Side-chain edits to a nanobody directed at a DUF4440 domain-containing protein

This site on the DUF4440 domain-containing protein from leotiomyceta posed a problem of mixed chemistry. Its strands displayed aromatic and aliphatic side chains, while the adjoining helix and loops carried charges of both signs. A binder had to cover the nonpolar surface without leaving nearby charges cut off from both water and a partner.

Target sequence: MTSIIQNSSPVDVVKAFIACVRTKDVEHMRKMMHPKATACLIRENEPHFKPLAEAIDPLAKAEQELVEVSWDEVEHIDGEYATVWATWSMHWDGELHQLGSSSYSCWKSPLSGWIILTMSDVARPPNDTVRV

Starting nanobody sequence: EVQLVESGGGVVQPGGSLRLSCAASGSTSNVGLMAWYRQAPGKQRELVALIVKGEGPLSADSVKGRFTISRVNAKDTVYLQMNSLRPEDTALYYCYMFQMKGGKVKRYWGQGTLVTVSS

Here is the predicted structure of the unmutated complex.
């Protein structure tokens, strides 16, 4: 019997994953990703590679209120594989702290439905004009 | 261009209630976040409550259980219901809107509405 949760689209999974930043629910985030999921974070014009679990685990202990907002999501699906692109922002304690873009790759697990395999993003300081 | 106008501030006794309103006008598409902030004299502005597009409301720990942000349908109006008011809630309350379009973001602030809690 297929669960209604297992019918979520790749973009729905990514949006749910992002929403967990606010609640700091890293346990739920781990259920939406492969245990070996990886991240590549571009900061100050340098790529940084790490397991995705390592990137999210500190959220549980963060003292700041963290709010990530995403928009302009684009989803492409080829069978059991998908990508999701999004533009995003992060507010810390009510102040806009970062802007960026992200790319997620996802896999349709036979047991779990869509889960995240990789995430990469770029982040930059806020300004009124985004560099092209 | 967006304009935000707050209303509903005033003087109230401790334990009382107020409801603040924030009306947005202008080009109000693509709103990602709306929020209420407050600033008491000589203090830093602090987040009171927020609502993110597609998510439920969130109140800051200092007011959790007492203040609730809400939005009426798909309107460009948000409210702050303030219950069990305390003297430390005295502040100028600001509405905030975070708007996104493509690679550009805009931040809008209202002029504020004063809330005074005193006996």
């Amino acid at each position: 019997m297929t669960s209604i949760i297992q019918n979520s689209s790749p973009v729905d999974v990514v949006k749910a994953f992002i929403a967990c930043v606010r609640t700091k629910d890293v346990e739920h985030m781990r259920k939406m990703m492969h245990p070996k999921a990886t991240a590549c974070l571009i900061r100050e014009n340098e790529p940084h590679f790490k397991p995705l679990a390592e990137a999210i685990d500190p959220l549980a202990k963060a003292e700041q209120e963290l709010v990530e907002v995403s928009w302009d999501e684009v989803e492409h699906i080829d069978g059991e594989y998908a990508t999701v692109w999004a533009t995003w922002s992060m507010h810390w304690d009510g102040e806009l702290h970062q802007l960026g873009s992200s790319s997620y790759s996802c896999w349709k697990s036979p047991l779990s439905g869509w889960i995240i395999l990789t995430m990469s993003d770029v982040a930059r300081p806020p300004n009124d004009t985004v560099r092209v | 261009e967006v304009q935000l106008v707050e209303s509903g501030g005033g003087v109230v006794q401790p334990g009382g209630s107020l409801r603040l309103s924030c009306a947005a006008s202008g080009s109000t598409s693509n709103v990602g976040l709306m929020a209420w902030y407050r600033q008491a004299p000589g203090k830093q502005r602090e987040l009171v409550a927020l609502i993110v597009k597609g998510e439920g409301p969130l109140s800051a720990d200092s007011v959790k259980g007492r203040f609730t942000i809400s939005r009426v349908n798909a309107k460009d109006t948000v409210y702050l219901q303030m219950n069990s008011l305390r003297p430390e809630d005295t502040a100028l309350y600001y509405c905030y809107m975070f708007q996104m379009k493509g690679g550009k973001v805009k931040r809008y602030w209202g002029q504020g509405t004063l809330v005074t809690v005193s006996s």

All structures and binding effects described here, however plausible, were computed rather than measured. Residues were numbered sequentially along each chain, not by an antibody scheme, and all edits were in the binder.

In the starting model, binder CDR3 lay across the strands, with F98 against target W71, S89, H91 and L96. Binder CDR2 reached target V67, V69 and the helical R22. This nanobody served as the best design so far until another surpassed it.

(1) L58N/F98R caused a large predicted loss of affinity. Binder L58, in CDR2, had rested against target R22, and binder F98 had covered the patch around target W71. The variant could not be placed reliably. Arginine may have been costly to bury on that largely nonpolar patch, but the two edits were not separated.

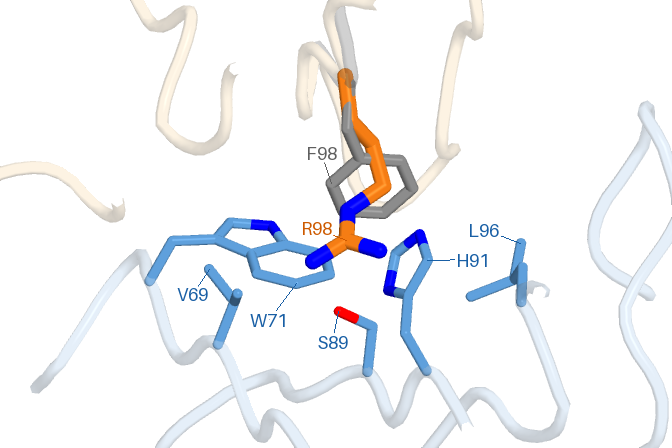
F98R overlaid on the earlier pose, with the old side chain gray, the new one orange and target V69, W71, S89, H91 and L96 blue. These views use one predicted model apiece and draw its polar contacts as dashes; only those that persist from model to model count as bonds in the text.

(2) With G32S/G102D, predicted affinity fell. Binder G32, in CDR1, had grazed target V69, and the backbone of binder G102 had hydrogen-bonded to target D72. No dependable pose emerged, so repulsion between the new aspartate and target D72 remained only a possibility.

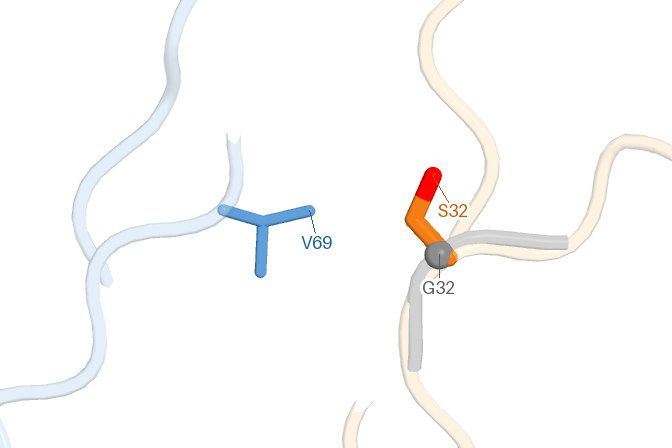
G32S overlaid on the earlier pose, beside target V69.

(3) G56D/F98V was predicted to bind far worse. The backbone of binder G56 had hydrogen-bonded to target R22, and the new contacts were uncertain. Replacing glycine may have restricted CDR2, while the short valine may have covered too little around target W71.

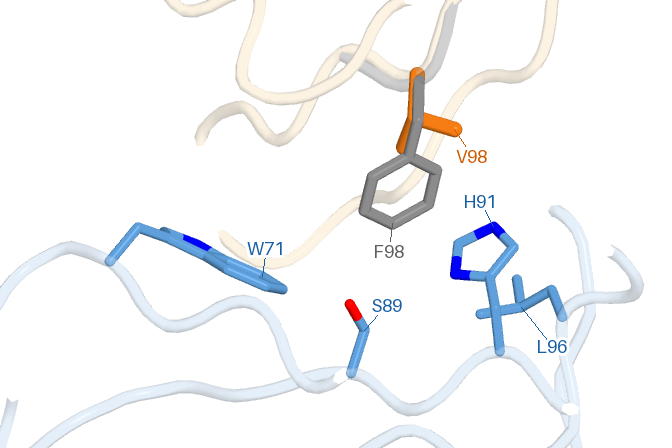
F98V on the earlier pose, with target W71, S89, H91 and L96.

(4) V105I/R107S was far inferior by the score. In CDR3, V105 had touched target W71 and L99, while R107 had lain against target L96 and formed a salt bridge with target D128. The variant had no trustworthy pose. Serine could not supply that charge pair, although the bulkier isoleucine may also have contributed.

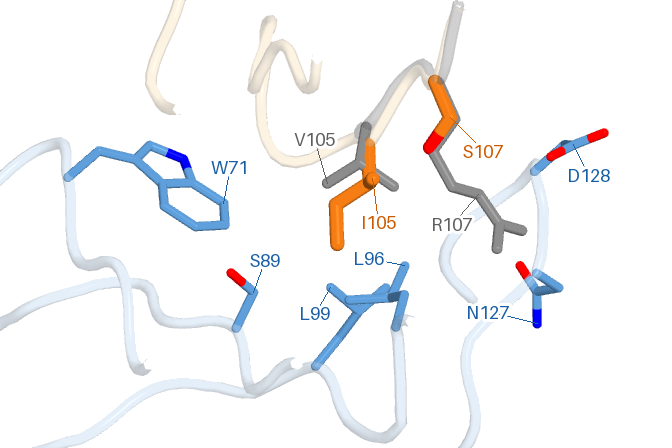
V105I/R107S on the earlier pose, near target W71, L96, L99 and D128.

(5) Predicted affinity fell sharply with Y96F/G102V. Binder Y96 had hydrogen-bonded to target H91, and phenylalanine lacked the necessary hydroxyl. Valine may also have strained the binder backbone where G102 had met target D72. Without a reliable pose, neither explanation could be checked.

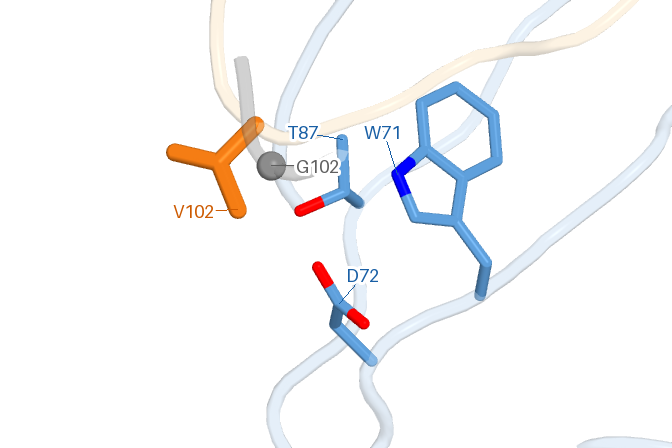
G102V superimposed on the earlier pose, with target W71, D72 and T87.

(6) G32V/F98S gave a large predicted loss. It added a branched side chain near target V69 and replaced the ring beside target W71 with a small polar group. Crowding or lost nonpolar contact could have been responsible, but the binding geometry was unresolved.

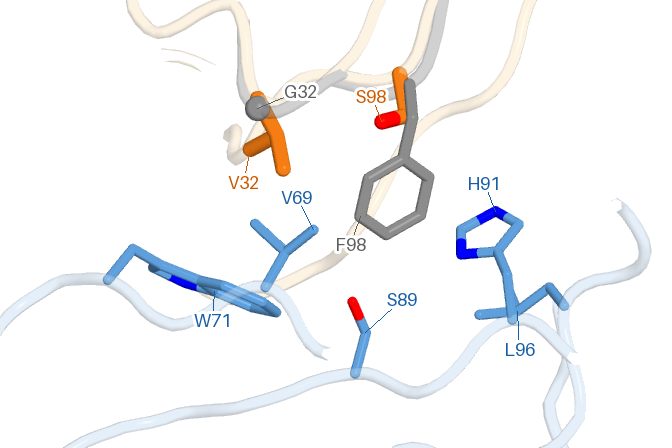
G32V/F98S on the earlier pose, among target V69, W71, S89, H91 and L96.

(7) F98I/G103Q was predicted to bind worse. Isoleucine kept binder position 98 nonpolar but changed its shape, and binder G103 had only brushed target V130. The uncertain pose did not reveal which edit mattered.

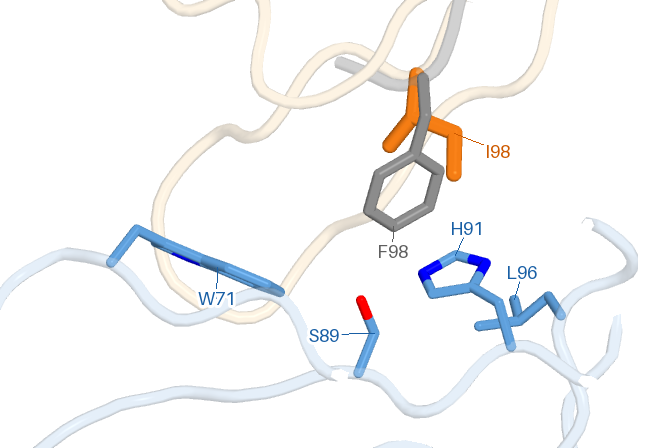
F98I with target W71, S89, H91 and L96.

(8) F98L alone lowered predicted affinity greatly. The packing against target W71, S89, H91 and L96 gave way to no well-defined pose. This isolated edit suggested that, in the context of the starting nanobody, nonpolar character alone could not replace the ring.

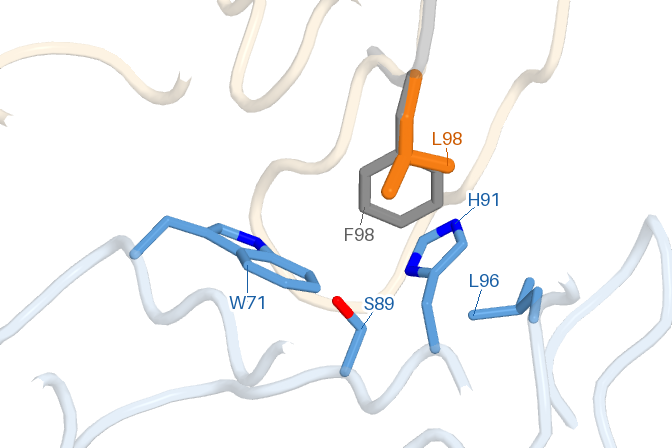
F98L overlaid on the earlier pose, facing target W71, S89, H91 and L96.

(9) L58F/G103R raised predicted affinity and became the best design so far. Binder F58 lay against target R22, as leucine had. Binder R103 came near the like-charged target R124, whereas glycine had only skimmed target V130. In the binder framework, L47 gained contact with target E65, and Y37 lost its hydrogen bond to the backbone of target G94. An aromatic ring may have suited the flat, charged end of target R22, but the contacts did not clearly explain the gain.

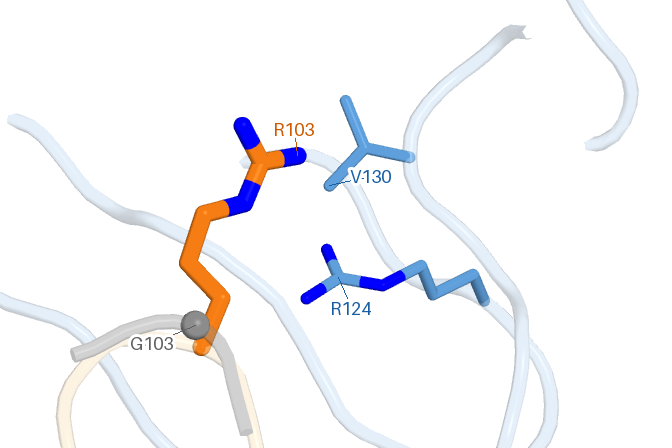
G103R with target R124 and V130.

(10) Y96W/F98R, added to design 9, was far inferior by the score. Binder Y96 had both touched and hydrogen-bonded to target H91, which binder F98 also contacted. No reliable pose was obtained. The loss of the hydroxyl, the larger ring and the new charge were all plausible causes.

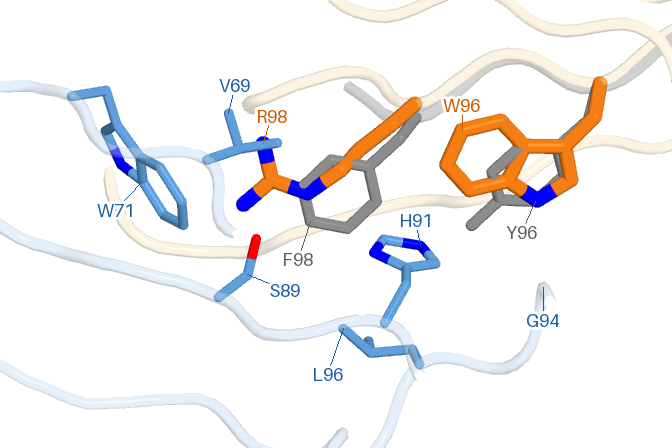
Y96W/F98R on the earlier pose, near target W71, H91, G94 and L96.

(11) G32P produced a predicted gain and was carried forward with L58F/G103R. Where glycine had scarcely reached target V69, proline settled against target W71. Binder K53 and E55 gained salt bridges to target D72 and K15, respectively. Binder L33 lost its packing against target H91, as did binder L47 against target E65, and binder G102 lost a backbone hydrogen bond to target W71. Proline probably helped by meeting the indole ring, and perhaps by stiffening CDR1.

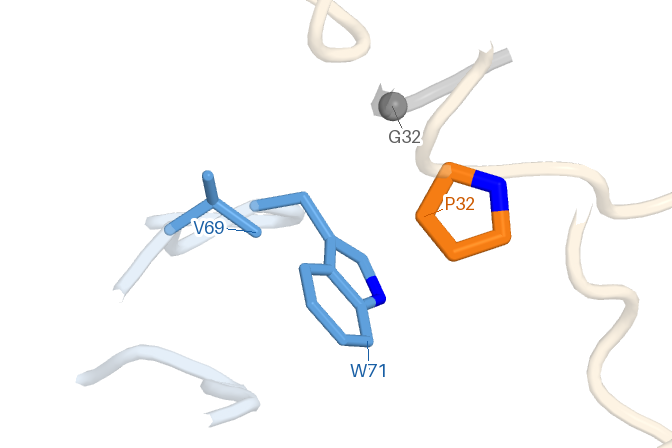
G32P beside target V69 and W71.

(12) Relative to design 11, V52I/V105M was predicted to bind far worse. Binder I52 kept valine's contact with target V69. Binder M105 retained target L96 and P126 and also reached L99, N127 and D128, while binder R107 lost contact with target P126. The broader contact thus brought no net benefit, possibly because one or both larger side chains fitted poorly.

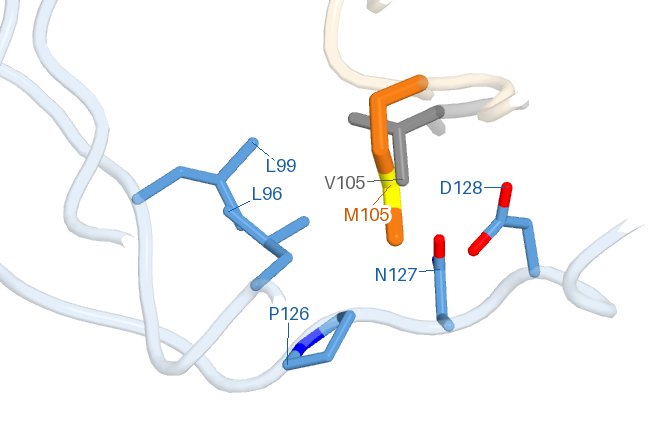
V105M among target L96, L99, P126, N127 and D128.

(13) V52H brought a steep fall in predicted affinity. Histidine still touched target V69. Binder Y37 regained its hydrogen bond to target G94 and binder K53 met target W71, but binder L47 lost a backbone hydrogen bond to target E65. A compact aliphatic group apparently suited target V69 better than a larger, more polar ring did.

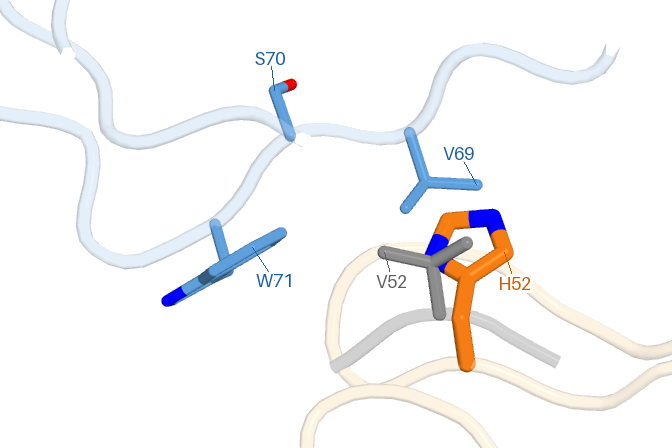
V52H with target V69, S70 and W71.

(14) L33I/K53R was inferior by the score. Binder L33 had made only marginal contact with target H91, whereas I33 leaned on target V69. Binder R53 preserved lysine's salt bridge to target D72. These contacts offered no evident reason for the loss.

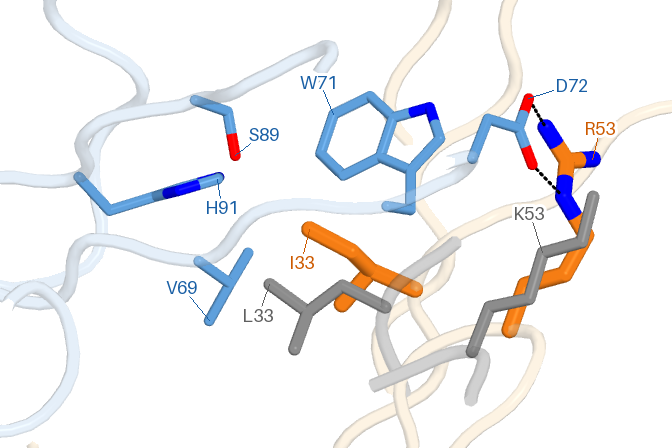
L33I/K53R near target V69, W71, D72 and H91.

(15) M100V/R107T left predicted affinity about the same, and design 11 remained the best design so far. The shorter binder side chains kept target W71 and L96, respectively, but released target L99 and P126. The salt bridge from binder K53 to target D72 disappeared, as did the packing and backbone hydrogen bond from binder R103 to target R124. New contacts of binder L50 with target V67 and binder V105 with target L99 may have compensated.

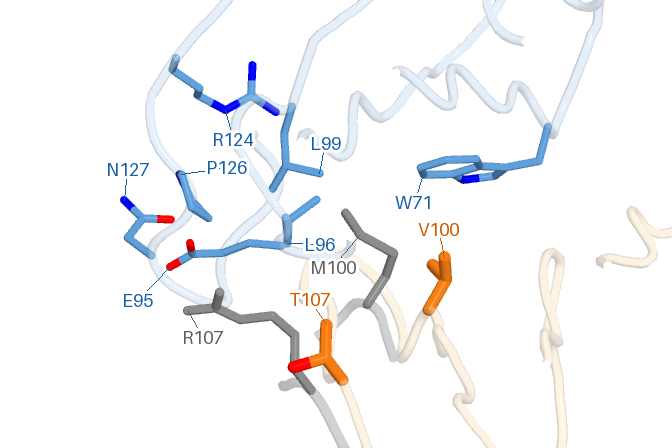
M100V/R107T with target W71, L96, L99, R124 and P126.

(16) F58D/F98L was predicted to bind better than design 11 and was retained. Binder F58 had lain against target R22 and T23, whereas D58 formed a salt bridge with R22, although binder K64 now brought a like charge near that arginine. Binder L98 only grazed the patch around target W71 that phenylalanine had covered. Since F98L alone had fared so poorly in design 8, the salt bridge may have offset its cost, or the intervening edits may have made the ring dispensable. F58D was not tested alone.

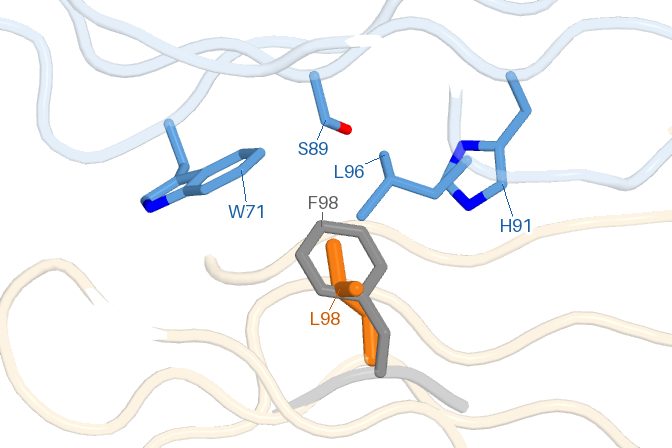
F98L beside target W71, S89, H91 and L96.

Design 16 was the best overall. It differed from the start by G32P/L58D/F98L/G103R and was predicted to bind far better, with a confidently modelled interface.

Final nanobody sequence: EVQLVESGGGVVQPGGSLRLSCAASGSTSNVPLMAWYRQAPGKQRELVALIVKGEGPDSADSVKGRFTISRVNAKDTVYLQMNSLRPEDTALYYCYMLQMKGRKVKRYWGQGTLVTVSS

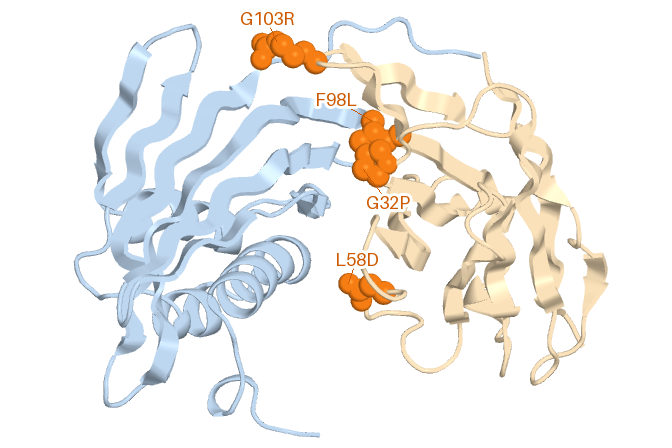
The whole final complex, with the target pale blue, the binder pale orange and side chains that differ from the start as orange spheres.

The predictions favored a binder that covered the strands with nonpolar side chains and paired the surrounding charges. Proline at binder position 32, against target W71, was the only gain isolated by a single edit. The final interface also rested on binder V52 against target V69, the ring and hydroxyl of binder Y96 at target H91, and binder M100 and V105 across target W71, L96 and L99. At the rim, acidic binder E55 and D58 met target K15 and R22, while basic binder K53 and R107 met target D72 and D128, though not every salt bridge appeared essential. Binder R103 lay along target R124 despite their like charges.

The predictions disfavored histidine at binder position 52 and, in paired edits only, isoleucine there, replacement of binder Y96 or G102, larger residues at binder 105, and polar or charged residues at binder 98. They favored phenylalanine at that last position in the starting nanobody, and accepted leucine only in a design that also carried P32, D58 and R103.